# Substitutions in a nanobody designed against a Vibrio vulnificus protein

The target is a DUF2513 domain-containing protein from Vibrio vulnificus.

Target sequence: MTRDMALIRKLLIDIEGHPNKISRISYDEHTQEEVNYHISLMINAGLLDGTYRRSENVSSMAPSQIFINSITWSGHEVLDNLRKEDVWNIIKTEFKNDSIDTIVSVAKDLAIGFAKKKLTSLLDENKP

Starting nanobody, numbered sequentially along the chain: EVQLVESGGGLVQAGGSLRLSCVASGISLSNDILAWYRQPPGNERDWVATIVNENTYYADSVKGRFTVSRDNAKNTLYLQMNSLEPEDTATYYCWDYNNKIWGQGTLVTVSS

Folding the sequences together gives this model.
């Protein structure tokens, strides 16, 4: 099952906005298996604090149940970087097939890069 | 007037090397997020490599063979291309994400 970074970004946004612990998230455009699989990837990558129950169907890669307590500190950093439109536009086009760890690192680097250029431009205008 | 001008393309045999240059005028490339793209004949532009801060990122198809770098003193972005394959045949473009400007392109042809 292929990683979908647009789905991961959407999940982070929606989980951040949710006031309580979560035991189910569903989207019309995704299967429940696809959603649960991505939540398990995010838990294993340390973006979410939560647990999941392995499917009794031994051929299924997706958990049968998920339980999300919160977004971790690392998950919030990722979300903050991916919600920046300039960063996300690069990620969704240039890094769409990359691993979650790679995209986390790239998103941070891009966010810093945009911030550094803005700061450098202000410093180069050294006027009284 | 702001422009990016690529150079260094040409005909090369498979296994050979080329170094592409992208010289900027009217802007500074310092601290910009810069990329190389390529457009194979009859195809869409494909991402090749990006340099941001001190870090470089590559498409899987070129990883280990291509190296992107910049020289701030010369206001120039480079692409070192080694172990070239016929599949690398394309027009290569530089792109500046901060200023949203493309270069004119330089043609690379790799013969078998």
């Amino acid at each position: 099952m292929t990683r979908d970074m647009a789905l991961i970004r959407k999940l982070l946004i929606d989980i951040e906005g949710h006031p309580n612990k979560i035991s189910r998230i569903s989207y019309d455009e995704h299967t429940q298996e696809e959603v649960n699989y991505h939540i398990s990837l995010m838990i294993n990558a340390g973006l979410l604090d939560g647990t999941y129950r392995r499917s009794e169907n031994v051929s299924s890669m997706a958990p049968s149940q998920i339980f999300i307590n919160s977004i971790t500190w690392s998950g919030h950093e990722v979300l903050d970087n991916l919600r920046k439109e300039d960063v996300w536009n690069i990620i969704k086009t240039e890094f769409k097939n990359d691993s979650i760890d790679t995209i986390v690192s790239v998103a941070k680097d891009l966010a810093i890069g945009f911030a550094k250029k803005k700061l450098t431009s202000l410093l180069d205008e050294n006027k009284p | 007037e702001v422009q990016l001008v690529e150079s260094g393309g040409g005909l090369v045999q498979a296994g050979g090397s080329l170094r592409l240059s992208c010289v900027a005028s009217g802007i500074s490339l310092s601290n910009d997020i810069l990329a190389w793209y390529r457009q194979p004949p009859g195809n869409e532009r494909d991402w090749v490599a990006t340099i941001v801060n001190e870090n470089t990122y590559y498409a899987d198809s070129v990883k280990g063979r291509f190296t992107v770098s910049r020289d701030n003193a010369k206001n120039t972005l480079y692409l070192q291309m080694n172990s070239l394959e016929p599949e690398d045949t394309a027009t290569y473009y530089c792109w500046d994400y901060n200023n949203k400007i493309w270069g004119q392109g330089t043609l690379v042809t790799v013969s078998s």

All structures and binding outcomes here are computed, not measured.

## S30N and A35G

Binder Ser30, in CDR1, hydrogen bonds through its backbone to target Lys117, while Ala35 only grazes target Glu94. Here S30N with A35G keeps predicted binding about steady, and the starting design stays.

Asn30 retains the bond, which needs no particular side chain, and Gly35 gives up very little. Binder Asn53 loses its bond to the backbone of target Asp109, apparently at little cost.

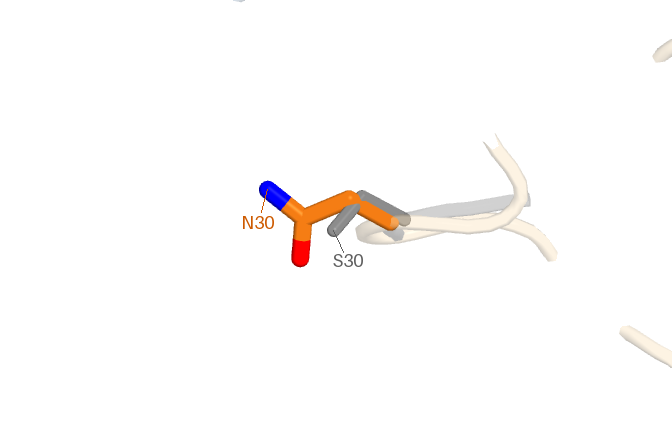
The S30N site, with no target residue near enough to draw; close-ups show old side chains in gray, new ones in orange and target residues in blue. Here and below, any dashes link polar atoms that lie close in one sampled model; the text goes by what most predictions agree on, which may be fewer bonds.

## S30G, Y57L and Y97F

Alongside Ser30, two binder tyrosines change. Tyr57 in CDR2 lies against target Phe95 and Val106 and hydrogen bonds to Asp109; Tyr97 in CDR3 rests on target Ile90 and bonds to Glu94. Where these substitutions are made, predicted affinity drops sharply, and they are discarded.

No reliable pose emerges. Neither leucine nor phenylalanine can offer a hydroxyl to a carboxylate, a plausible cause, although glycine may also loosen CDR1.

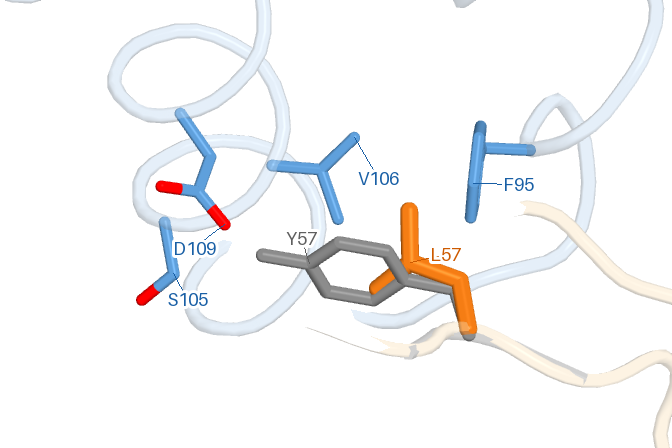
Y57L laid onto the earlier pose, near target Phe95, Val106 and Asp109.

## S28Q and N98W

Binder Ser28 in CDR1 makes a backbone hydrogen bond to target Lys117, and Asn98 in CDR3 leans on the same lysine. All told, this variant is predicted to bind more strongly, and it becomes the best design so far.

Gln28 keeps the backbone bond. Trp98 spans target Lys117 and Lys118, and binder Tyr97 now reaches target Phe114. Lysines have long aliphatic stems that an indole covers well, which could explain the gain, though the substitutions are not tested separately.

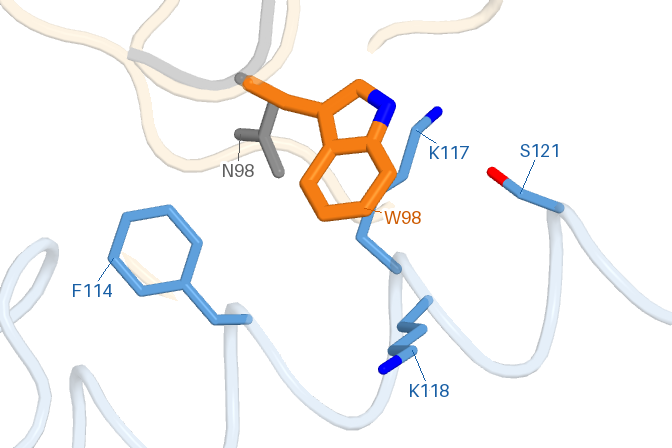
N98W beside target Phe114, Lys117 and Lys118.

## I33V and Y97H

Binder Ile33 in CDR1 sits against target Leu110, Gly113 and Phe114. Tyr97 touches target Ile90, Phe114 and Glu94, hydrogen bonding to the last. Following I33V and Y97H, the binder is expected to bind more strongly, and both are carried forward.

Val33 retains only Phe114, while His97 keeps Ile90, Phe114 and the Glu94 bond. Elsewhere, binder Lys100 forms a salt bridge with target Asp86, and binder Asp60 no longer crowds the like charge of target Asp98. Smaller side chains may let the binder settle into a better electrostatic fit.

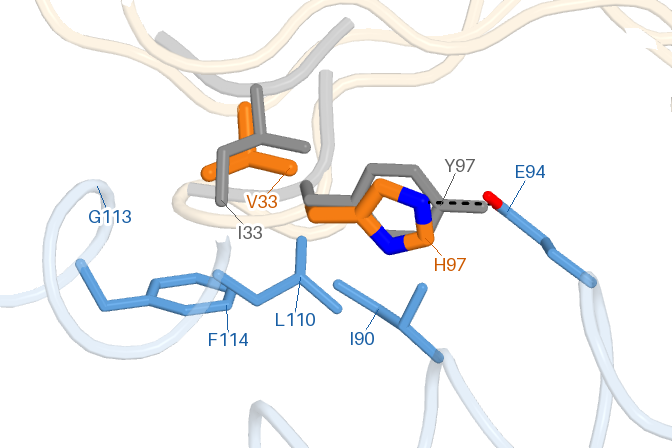
Y97H and I33V among target Ile90, Glu94, Leu110 and Phe114.

## Q28N and D32Q

Both binder residues engage target Lys117, Gln28 through its backbone and Asp32 through packing and a salt bridge. The variant is likely to bind far less avidly than the best design so far and is dropped.

Asn28 makes no lasting contact, Gln32 merely brushes the lysine, and binder Ser30 loses its backbone bond too. Replacing a short, charged side chain with a longer, neutral one may unseat CDR1.

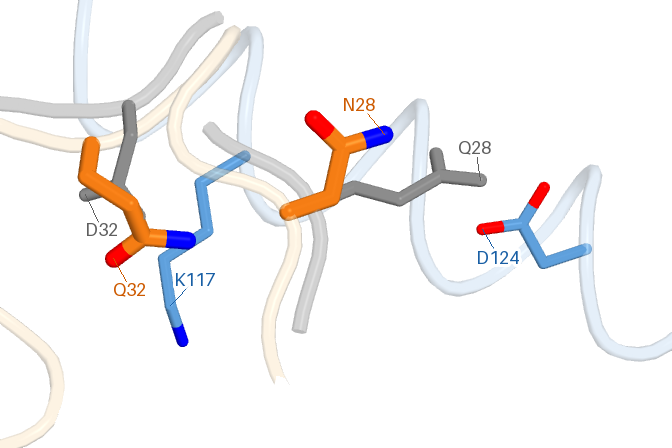
D32Q and Q28N with target Lys117 and Asp124.

## N31E, N53Q and W98E

Binder Asn31 in CDR1 touches target Lys116 and hydrogen bonds to Thr120. Asn53 in CDR2 now bonds to the side chain and backbone of target Asp109, and Trp98 covers target Phe114, Lys117 and Lys118. These substitutions are expected to weaken the complex and are not kept.

Glu31 holds Thr120 but leaves Lys116. Gln53 keeps the Asp109 backbone bond and reaches Ile112 and Lys116. Glu98 loses Lys118, and binder Ser30 lets go of Lys117. Neither glutamate forms a salt bridge, so the added charge may not repay the lost contacts.

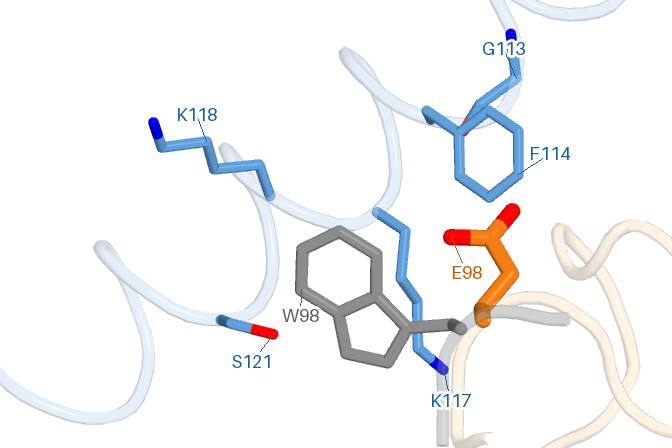
W98E near target Phe114, Lys117 and Lys118.

## T50Q and N55Q

In the binder's CDR2, Thr50 hydrogen bonds to target Glu94, and Asn55 touches and bonds to target Asp109. Here the two glutamines lower predicted binding greatly, so neither is retained.

The model finds no convincing complex. Glutamine can donate hydrogen bonds, but its extra length may overshoot carboxylates that shorter residues already reach.

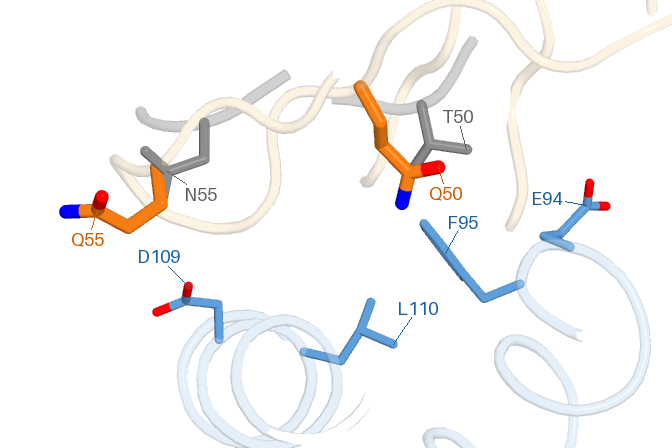
T50Q and N55Q with target Glu94, Phe95, Asp109 and Leu110.

## D32S and H97Q

Binder Asp32 pairs with target Lys117, and His97 lies against target Ile90 and Phe114 while bonding to Glu94. Where D32S and H97Q are made, predicted affinity falls steeply, and the variant is set aside.

No pose can be trusted. The salt bridge and the ring disappear together; glutamine remains a donor but may lack the flat, rigid shape this site favors.

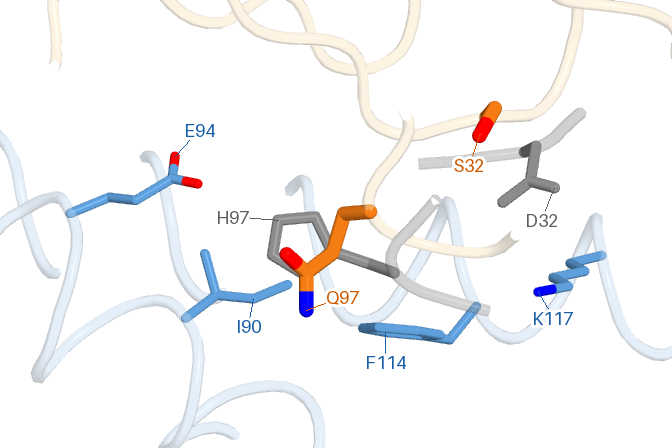
H97Q and D32S with target Ile90, Glu94, Phe114 and Lys117.

## Q28T and H97F

Binder Gln28 offers its backbone to target Lys117, and His97 combines ring packing with a bond to target Glu94. All told, this variant is predicted to bind much more weakly and goes no further.

Thr28 preserves the backbone bond, and Phe97 still meets Ile90 and Phe114. The Glu94 bond is gone, however, and binder Tyr37 stops packing against that glutamate. This suggests that a ring alone is not enough at position 97.

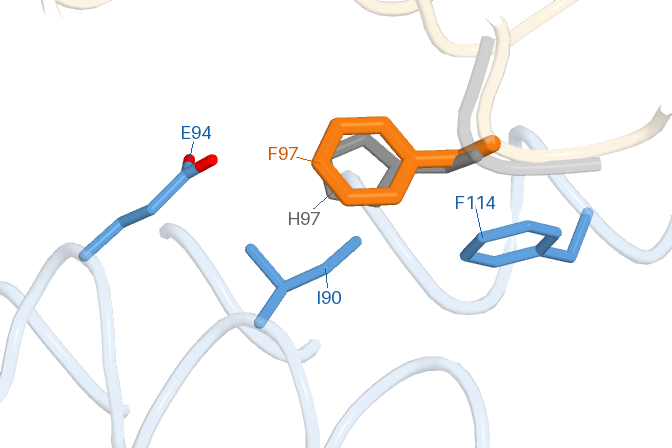
H97F among target Ile90, Glu94 and Phe114.

## D32S, N55Q and H97I

Binder Asp32, Asn55 and His97 make polar contacts with target Lys117, Asp109 and Glu94, respectively. Following these substitutions, the binder is expected to bind far more weakly, and they are rejected.

There is no dependable pose to inspect. Isoleucine has neither ring nor donor, and Gln55 may again be too long, but the effects cannot be separated.

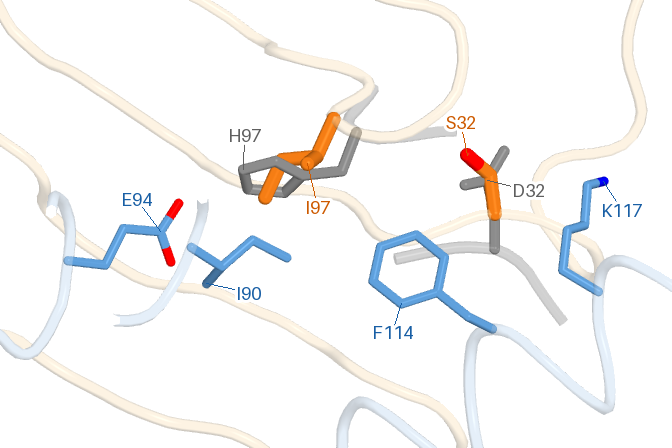
H97I and D32S laid onto the earlier pose, near target Ile90, Glu94, Phe114 and Lys117.

## N31D, N55T and W98T

Binder Asn31 contacts target Lys116 and Thr120, Asn55 bonds to target Asp109, and Trp98 covers target Phe114, Lys117 and Lys118. The variant is likely to bind about as well as the best design so far, which stays in place.

Asp31 trades the Thr120 bond for a salt bridge with Lys116 and also touches Lys117. Thr55 hardly reaches Asp109, binder Asn53 loses its bond to that residue's backbone, and Thr98 keeps only Lys117. The new charge pair may offset these losses.

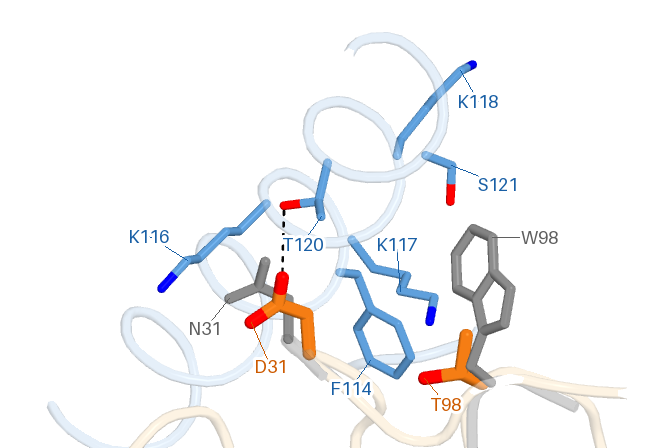
N31D and W98T near target Phe114, Lys116, Lys117, Lys118 and Thr120.

## V33I, N55S and Y57H

Binder Val33 touches target Phe114. Asn55 and Tyr57 both bond to target Asp109, with the tyrosine also lying on Phe95 and Val106. These substitutions are expected to weaken the complex and are left behind.

Ile33 adds Leu110, and His57 keeps the hydrophobic contacts, but neither Ser55 nor His57 bonds to Asp109. Binder Asn53 also loses its bond to the Asp109 backbone, and His97 leaves target Phe114. The weakened hold on the aspartate is a likely cost.

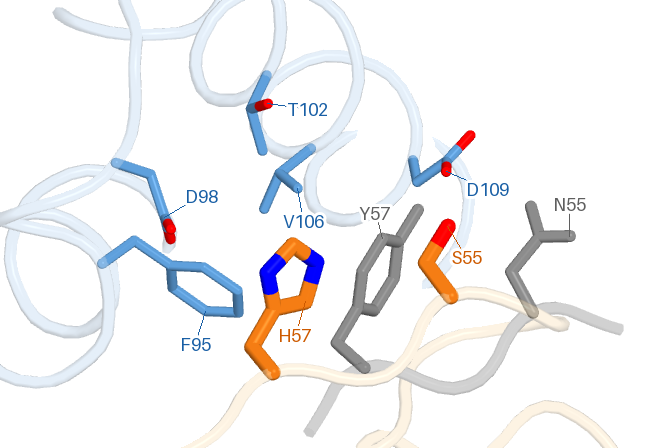
Y57H and N55S with target Phe95, Val106 and Asp109.

## D32A and Y57N

Binder Asp32 forms the salt bridge to target Lys117, and Tyr57 spans target Phe95, Val106 and Asp109. Here the pair lowers predicted binding markedly and is not adopted.

The binder shifts. Asn57 keeps Phe95 but now bonds to target Asp98 and the Glu94 backbone. Ala32 makes no stable contact, and binder Gln28 and Ser30 release Lys117. The new contacts around Phe95 apparently cannot make up for CDR1 coming loose.

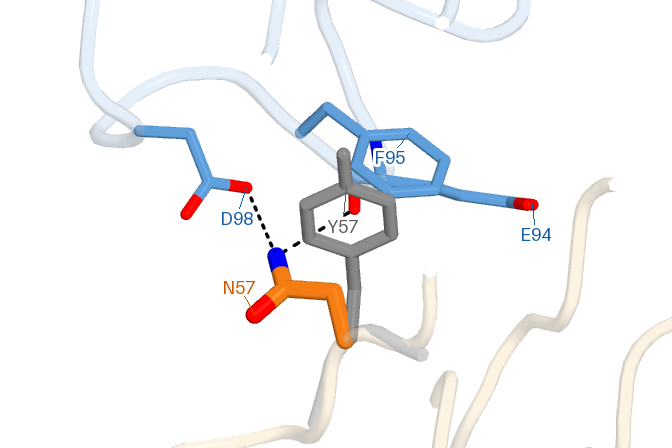
Y57N near target Glu94, Phe95 and Asp98, with the old binder laid onto the new pose.

## Q28E, N53W and W98Q

Binder Gln28 bonds through its backbone to target Lys117, Asn53 bonds to target Asp109, and Trp98 covers target Phe114, Lys117 and Lys118. Where these substitutions are made, predicted affinity plunges, and none is kept.

The binder cannot be placed with confidence. Tryptophan may be too bulky at position 53, close against the target helix. Losing Trp98 seems an insufficient explanation, since the variant with Thr98 holds steady.

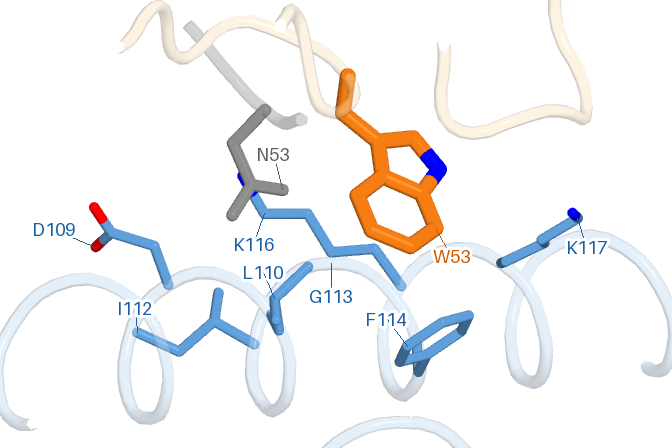
N53W beside target Asp109, Ile112, Gly113 and Lys116.

## D32S, H97W and N99D

Binder Asp32 pairs with target Lys117, His97 contacts target Ile90, Phe114 and Glu94, and Asn99 in CDR3 has no persistent partner. All told, this variant is predicted to bind more strongly and becomes the best design so far.

Ser32 hydrogen bonds to Lys117, so the salt bridge is dispensable here. Trp97 keeps the Glu94 bond and, though it leaves Phe114, packs against Asn89, Ile90 and Glu94. Binder Val33 gains target Leu110, and Tyr37 gains Thr93. The indole offers both ring and donor, which may be what the earlier D32S variants lack. Asp99 makes no steady contact, so the contacts do not reveal its contribution.

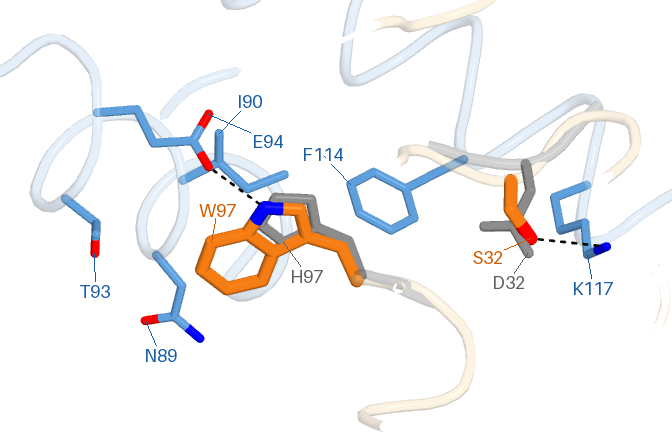
H97W and D32S with target Asn89, Ile90, Glu94 and Lys117.

## N53V and Y57T

Binder Asn53 now only skims target Asp109, Ile112, Gly113 and Lys116, while Tyr57 still spans target Phe95, Val106 and Asp109. Following N53V and Y57T, the binder is expected to bind much more weakly, and both are discarded.

Val53 rests on Asp109, but the pose moves as it does with Asn57. Thr57 bonds to target Asp98 and the Glu94 backbone, and binder residues 28, 30 and 31 lose Lys117. The repetition suggests that a short residue at 57 draws the binder out of register.

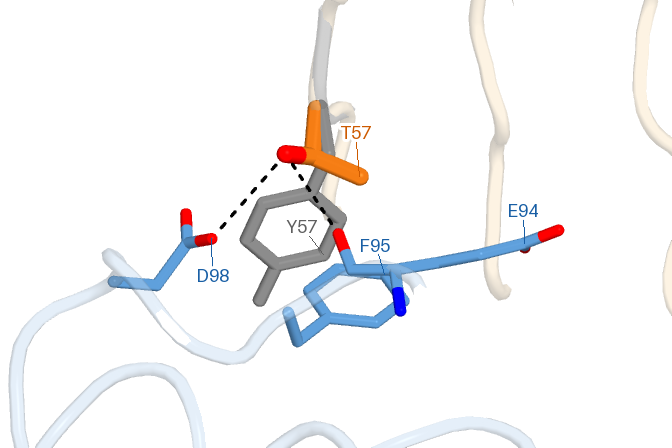
Y57T near target Glu94, Phe95 and Asp98, with the old binder laid onto the new pose.

## N53D and N55L

Binder Asn53 lies loosely beside target Asp109, to which Asn55 hydrogen bonds. The variant is likely to bind far less avidly than the best design so far and is dropped.

No credible pose is found. Asp53 would put a negative charge beside Asp109 just as Leu55 removes a donor, so repulsion and a lost bond may compound each other.

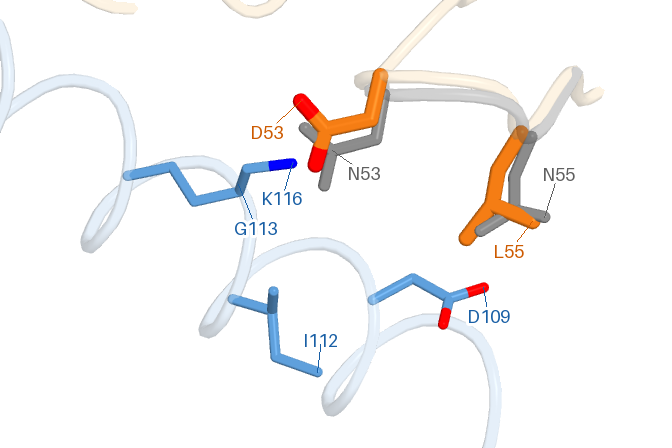
N53D and N55L laid onto the earlier pose, near target Asp109, Ile112, Gly113 and Lys116.

## What this target wants from a binder

The overall best design carries S28Q, D32S, I33V, Y97W, N98W and N99D. It is predicted to bind far more strongly than the starting nanobody, with a confidently modelled interface.

Final sequence: EVQLVESGGGLVQAGGSLRLSCVASGIQLSNSVLAWYRQPPGNERDWVATIVNENTYYADSVKGRFTVSRDNAKNTLYLQMNSLEPEDTATYYCWDWWDKIWGQGTLVTVSS

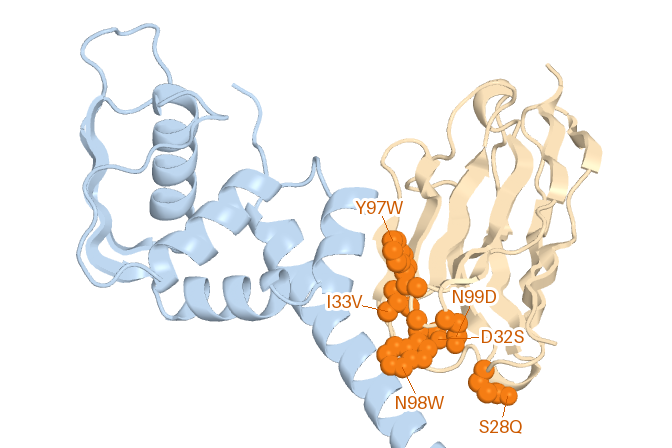
The final complex, with the target pale blue, the binder pale orange and side chains that differ from the start as orange spheres.

The predictions favor hydrogen bond donors around target Glu94, supplied by the binder's framework Tyr37 and Trp47, by Thr50 and by position 97. That position does best with an aromatic donor, whether tyrosine, histidine or, in the best design, tryptophan. At target Asp109 they favor binder Asn55 and Tyr57, whose ring also covers target Phe95 and Val106, although Thr55 is tolerated in one combination. Binder Val33 and Val52 supply compact hydrophobic packing against target Leu110, with Val33 also meeting Phe114.

Target Lys117 is best held by the binder's backbone at 28 and 30 and a short polar residue, serine or aspartate, at 32. Binder Trp98 covers target Phe114, Lys117 and Lys118, though it appears replaceable, and binder Lys100 pairs with target Asp86.

The predictions disfavor residues at 97 that lack either ring or donor, shorter replacements for Tyr57, glutamine at 50 or 55, and bulk or negative charge at 53. Because every variant combines substitutions, these preferences remain inferences from recurring patterns.